The target is a DUF4440 domain-containing protein from Bacteroidota.

Target sequence: MKGIIFLLSFLTVSGIGYAQSKNDQQLEEIRKVIIASNAIYSDLANKGDGSILTRYTDDACLMPPNSAPICGRDNILNFFKGGPKVHSKFVVQHIYGDGNDFVTEESSYELYDLDHNKIDEGKVLVIWKKTAAGWKMHRDMFSSNRTTH

Starting minibinder: ERLGISREEVEAVFTPSALKAMRKAAENNGGELSPVMVKALLRERAEAGGLTPEQREYLRRLQASPSFLAVLNRALASPDNEATIDALYENFG

Folding the sequences together gives this model.
Amino acid sequence: MKGIIFLLSFLTVSGIGYAQSKNDQQLEEIRKVIIASNAIYSDLANKGDGSILTRYTDDACLMPPNSAPICGRDNILNFFKGGPKVHSKFVVQHIYGDGNDFVTEESSYELYDLDHNKIDEGKVLVIWKKTAAGWKMHRDMFSSNRTTH
Amino acid sequence: ERLGISREEVEAVFTPSALKAMRKAAENNGGELSPVMVKALLRERAEAGGLTPEQREYLRRLQASPSFLAVLNRALASPDNEATIDALYENFG
């Protein structure tokens, strides 16, 4: 009885530990890819030439505050063409998922105008999808921490 | 490693915008780019457009070079774009 319980507990803990360690290593590598993609985000958006769309899946939705979801390449491009130019800073807090087909990024953001004044800050939840061309944003939701009042 | 590319071609690949993104990514990763980050950044540079077929081939050859990551991280430690380009050209021009 005691030996059987100990063996089951040991095997269960060991199996979960190995799976979590491998998954953690895989998610850490994906986190680095997301950091790299986030570093180019606002520069691509500011160009206004459609290069920002390389960060999104073809059927992605952008979900800004106080707006219905903005879905598809033309609508997402028009959002960035219509918006102010900014410098963004992202800090990745957590990455969730199995690391195979989808991962979820939880991040904070700060936005600065081109004179380097901070104009916004908030939080981001992004569903990333693995594609043949790499990890791309599939659902991109952000919400300001600022009050609207 | 000499690849037969002019300094102007190196500058066309490693634009000020690309170097800025690489430095931001390195800062957010403890001061250095990892291999997967470099692969992602260079893929995004290529997908953003403005590269000739020769410049795309140059990127492919750089990523195949075993010394590229170390040279790139050392060159990016300087905030001076001209110094960074000089180092990249001297090693991979």

All structures here are computed, and each verdict on binding is a prediction from a modelled interface, not a measurement.

## Mutant 1: A18V and A21I

Both swaps lie in binder helix 2, where A21 rests against target I40 and A18 has no steady partner. The modelled interface improves, and both carry forward. I21 reaches target A39, I40 and D43, while V18 makes no lasting contact. Elsewhere, binder S34 and V36 meet target K32, and binder E44 loses its hydrogen bond to target T54. Either swap could be responsible.

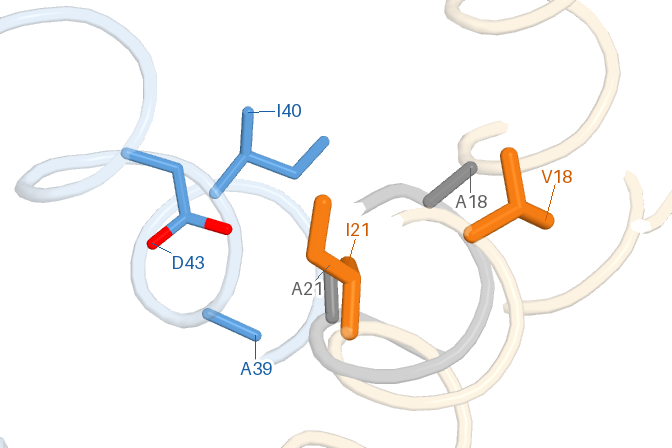
A21I and A18V with target A39, I40 and D43; old side chains are gray, new ones orange and target residues blue. The close-ups each come from a single predicted structure, whose polar contacts are dashed; only those that persist from model to model count as bonds in the text.

## Mutant 2: I21A

Binder I21, touching target A39, I40 and D43, returns to alanine. The predicted gain is large, making this the best design so far. A21 still covers target A39 and I40, which suggests that a methyl group is enough here and isoleucine crowds the site.

Only A18V now separates this design from the start, so it earns the credit for their difference. Direct contacts do not explain its benefit.

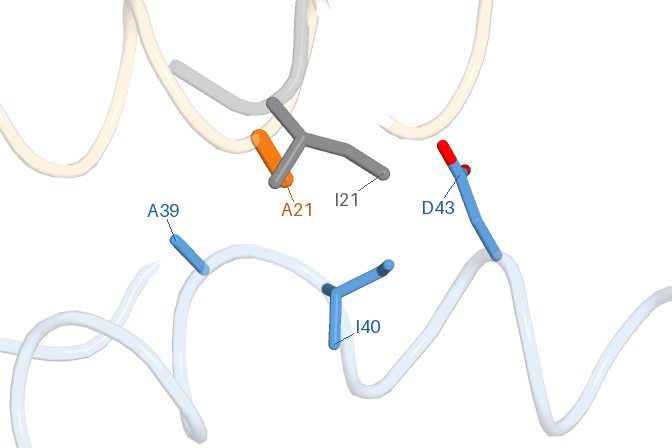
I21A beside target A39, I40 and D43.

## Mutant 3: V36A and T52S

Binder V36, in helix 3, lies against target E29, K32 and V33, while the binder's loop residue T52 has no steady contact. This mutant is predicted to bind much more weakly. The binder shifts, its A36 only grazing target A39 and I40, and its K24 loses backbone hydrogen bonds to target A39 and S88. S52 stays out of contact, so lost valine packing is the likelier cause, though it is not isolated.

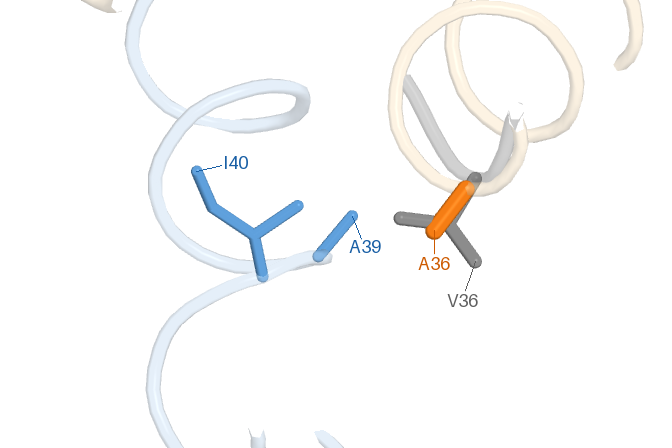
V36A with target A39 and I40, the old binder laid onto the new pose.

## Mutant 4: A21L and A25V

Two helix 2 alanines grow: A21, which touches target A39 and I40, and A25, which touches target A36. The modelled interface deteriorates sharply. The binder can no longer be placed with confidence, leaving no new contacts to read. This helix face probably sits too close to the target for one or both larger side chains.

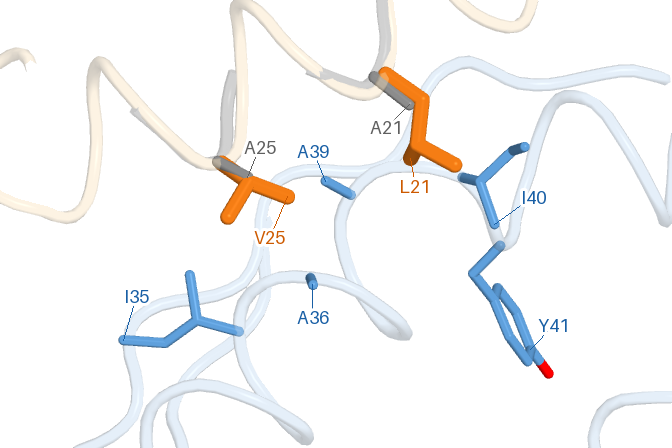
A21L and A25V on the earlier pose, with target A36, A39 and I40.

## Mutant 5: V36I

Binder V36, nestled against target E29, K32 and V33, gains one carbon. A predicted loss follows, so valine stays. I36 keeps the same three partners, but binder L41 loses contact with target I40. The extra bulk may nudge helix 3 enough to loosen packing farther along.

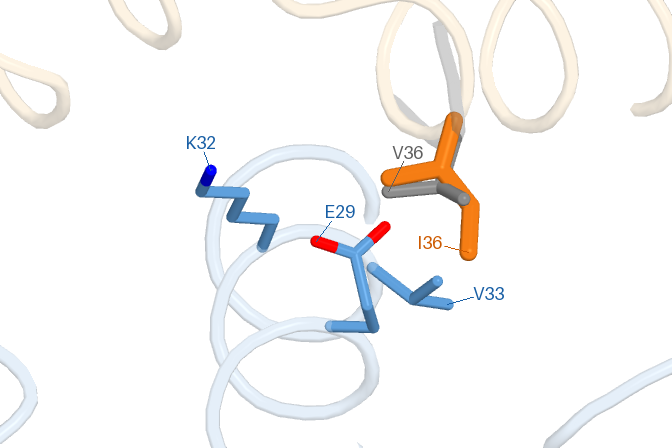
V36I against target E29, K32 and V33.

## Mutant 6: R43M and E47Y

In helix 3, R43 hydrogen-bonds to the backbone of target A133, while E47 touches target T54 and forms a salt bridge with target K136. Swapping both brings a large predicted loss, and no reliable binding position emerges. Methionine's side chain cannot donate that hydrogen bond, and tyrosine lacks the charge for the salt bridge, so either change could matter.

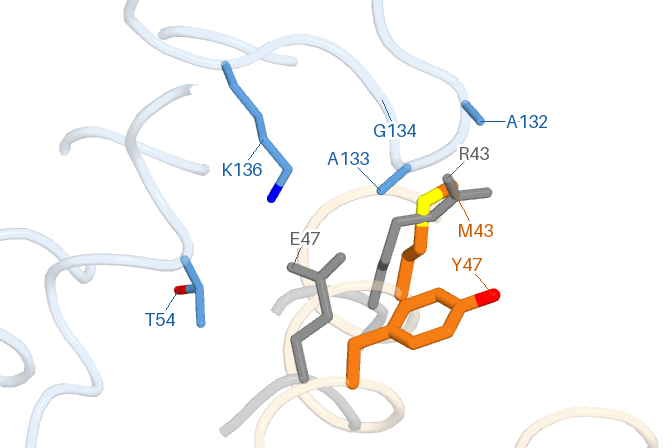
E47Y and R43M on the earlier pose, with target T54, A133 and K136.

## Mutant 7: M37I and E44R

Also in helix 3, M37 lies across target K32, I35 and A36, and E44 hydrogen-bonds to target S37 and pairs with target R55. Predicted binding is far weaker, and the binder's placement is uncertain. Arginine may be repelled by target R55, and branched isoleucine may lack methionine's flexible reach. This pair cannot separate the two effects.

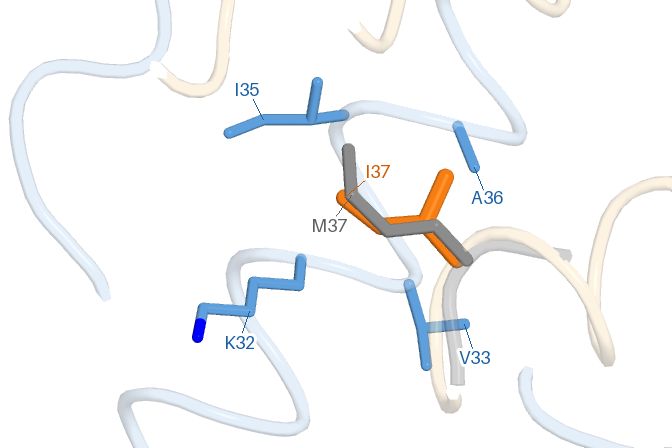
M37I on the earlier pose, with target K32, V33, I35 and A36.

## Mutant 8: R43V and E44I

Two charged helix 3 residues turn hydrophobic: R43, bonded to the backbone of target A133, and E44, partner to target S37 and R55. The modelled interface improves greatly, and this becomes the best design so far. I44 packs against target S37, I40 and R55, while V43 only brushes target A133.

Burying polar groups costs them their bonds to water, so a nonpolar side chain beside target I40 may be worth more than a salt bridge. That is plausible, but the gain belongs to the pair.

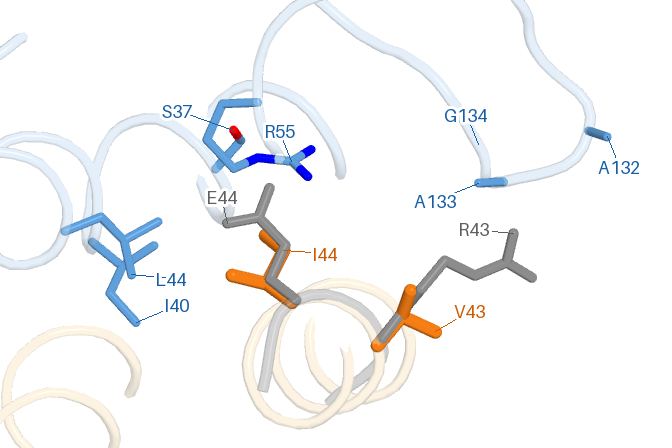
E44I and R43V with target S37, I40, R55 and A133.

## Mutant 9: A25K

Binder A25, in helix 2, lightly touches target I35, A36 and A39. With lysine there, the design is predicted to bind far more weakly, and the model finds no convincing arrangement. As a lone swap, this one is clearly the cause. The gap probably cannot house a long, charged side chain.

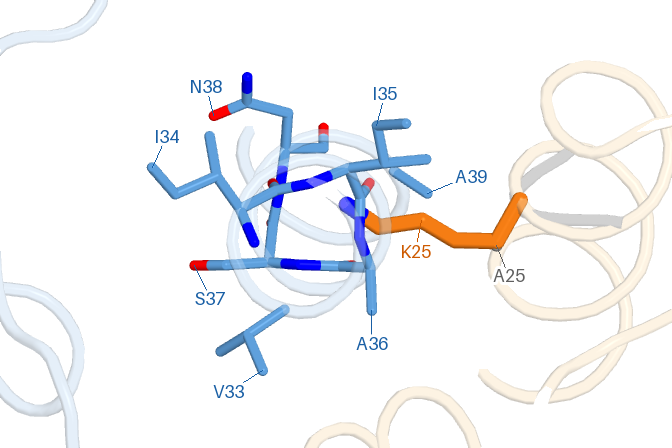
A25K on the earlier pose, with target I35, A36 and A39.

## Mutant 10: V36W

Tryptophan replaces binder V36, which now contacts target K32 and V33. The result is a large predicted loss, with no trustworthy pose to inspect. As isoleucine also does worse than valine, the likely reason is a size limit that the double ring far exceeds.

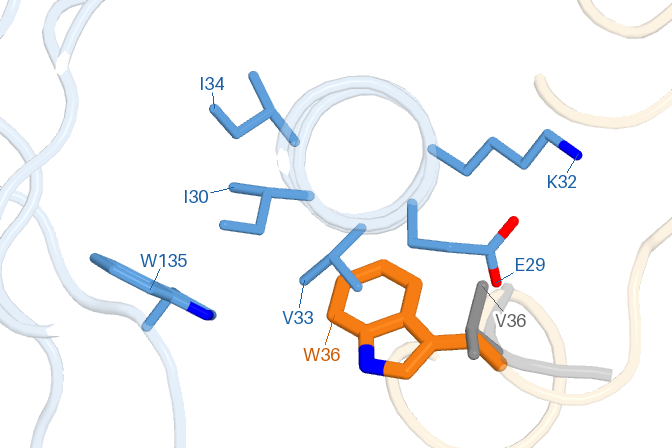
V36W on the earlier pose, with target E29, K32 and V33.

## Mutant 11: S17D and V43R

S17, in helix 2, hydrogen-bonds to target D43, and V43, in helix 3, skims target A133. Predicted binding is essentially unchanged, and neither swap is kept. D17 puts a negative charge beside target D43, R43 regains its backbone hydrogen bond to target A133, and binder K20 adds packing against target D43. A repulsion and a restored bond may cancel, or both may matter little.

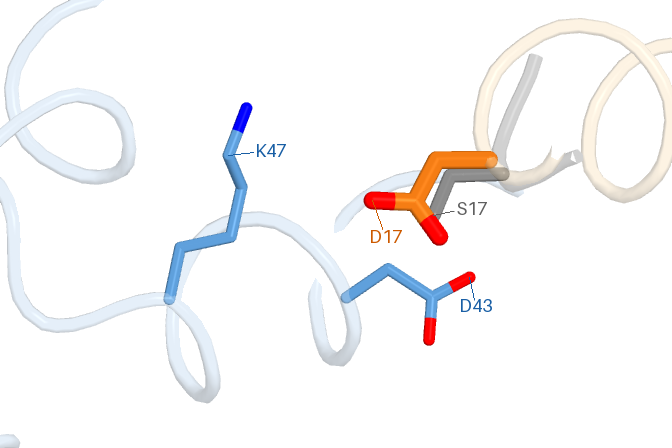
S17D near target D43 and K47.

## Mutant 12: N28F and A48Y

N28, in helix 2, just reaches target I35 and F90, while A48, in helix 3, grazes target L44, K47 and S51. The modelled interface holds about level, so the best design so far stands. F28 lies against target I35, K89 and V91, and Y48 against target L44, K47 and S51. Added contact need not bring a gain, perhaps because covering partly polar surface costs as much as it returns.

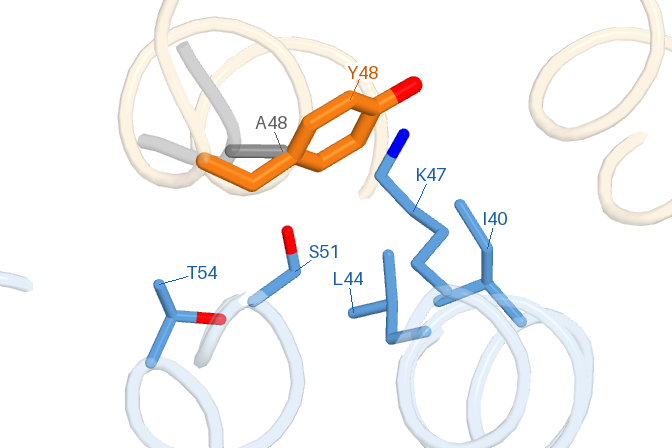
A48Y with target L44, K47 and S51.

## Mutant 13: A21Y and I44E

Binder A21 sits on target A39 and I40, and binder I44 on target S37, I40 and R55. The swaps produce a steep predicted loss and no dependable binding position. Earlier designs dock with glutamate at binder position 44, so crowding by tyrosine is the stronger suspect, although losing the isoleucine may contribute.

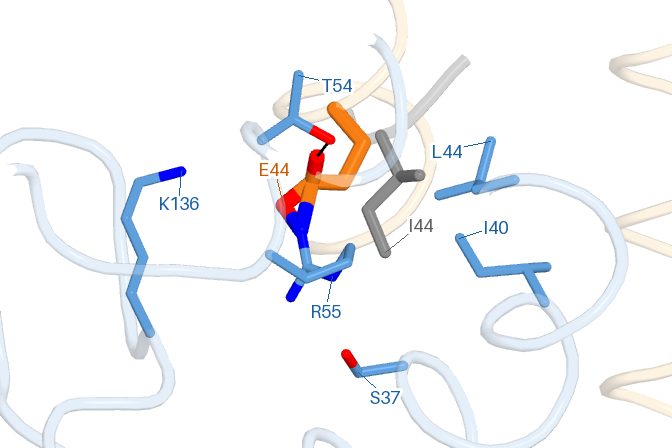
I44E with target S37, I40 and R55.

## Mutant 14: M37I and A48Y

In helix 3, M37 contacts target K32 and I35, and A48 lightly meets target L44, K47 and S51. The modelled interface deteriorates severely, leaving the pose unresolved. A48Y is tolerated alongside N28F, whereas both mutants containing M37I fare badly. This points toward position 37, where branching close to the backbone may fit poorly, without proving it.

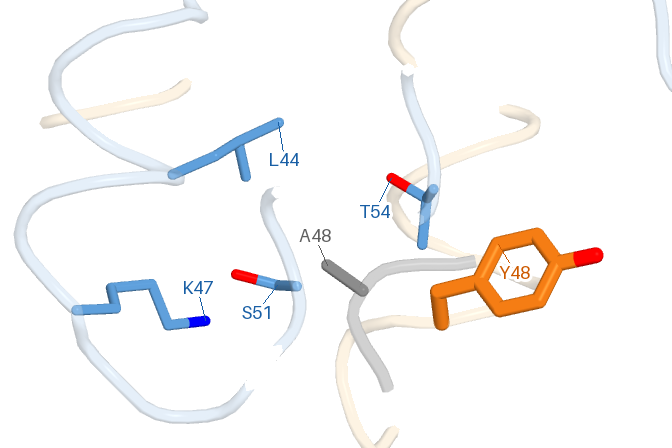
A48Y on the earlier pose, with target L44, K47, S51 and T54.

## Mutant 15: V36R and M37D

Binder V36 and M37 together cover target K32, V33 and I35. This mutant is predicted to bind much more weakly and cannot be docked with any certainty. Although target E29 and K32 offer charges nearby, the patch seems to favor nonpolar packing against V33, I35 and the lysine's hydrocarbon stem.

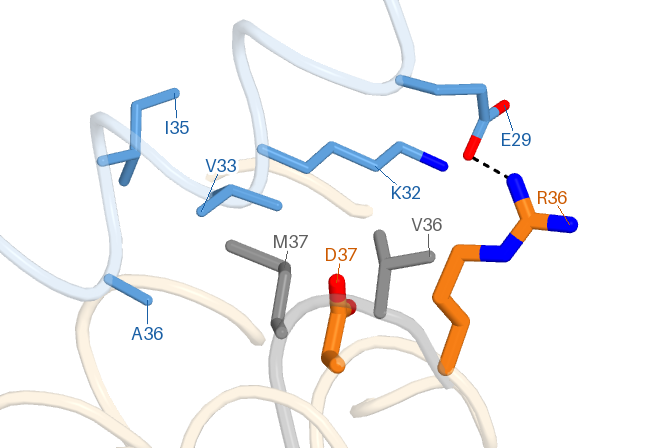
V36R and M37D with target E29, K32, V33 and I35.

## Mutant 16: A25S

A hydroxyl is added to binder A25, in glancing contact with target I35, A36 and A39. The prediction hardly moves, and alanine is retained. S25 brushes the same residues, and binder M37 picks up target A36. Set beside the lysine result, this suggests that the site accepts some polarity if the side chain stays small.

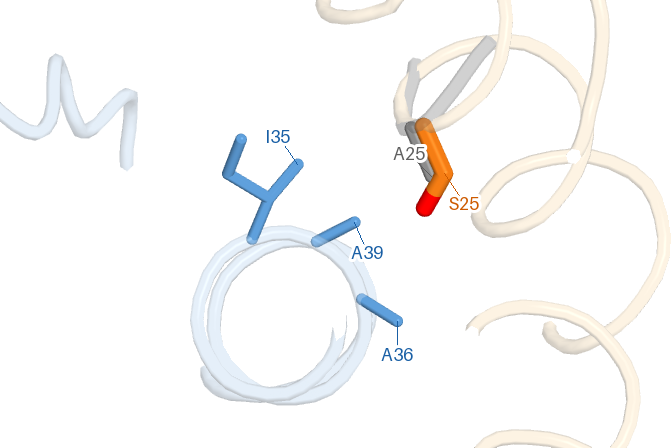
A25S beside target I35, A36 and A39.

## What this target wants

The best design overall is mutant 8, which carries A18V, R43V and E44I and is predicted to bind far more tightly than the start.

Final sequence: ERLGISREEVEAVFTPSVLKAMRKAAENNGGELSPVMVKALLVIRAEAGGLTPEQREYLRRLQASPSFLAVLNRALASPDNEATIDALYENFG

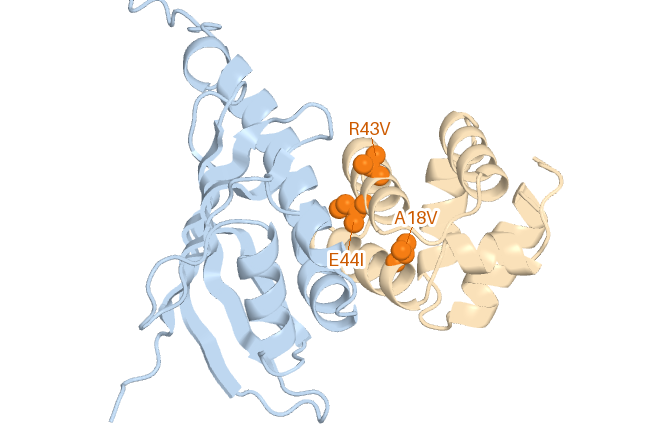
The final complex, with the target pale blue, the binder pale orange and side chains that differ from the start as orange spheres.

On binder helix 2, the predictions favor small residues facing the target: alanine at 21, and alanine or serine at 25. Polar contacts flank position 21, with binder S17 and K20 engaging target D43, and binder K24 bonding to the backbone of target A39 and S88. Valine is favored at 18 despite making no steady contact.

On helix 3, they favor a hydrophobic face of well-matched sizes. Binder V36 and M37 cover target K32, V33 and I35, binder L41 covers target A36 and I40, and binder I44, introduced together with V43, meets target S37, I40 and R55. Binder E47 adds salt bridges to target R55 and K136 and appears worth keeping, though it is never changed alone.

The predictions argue against bulk at binder positions 21 and 25, resizing V36, and probably branching at 37 or charges at 36 and 37. Aromatic rings at 28 and 48 add contact without a predicted gain.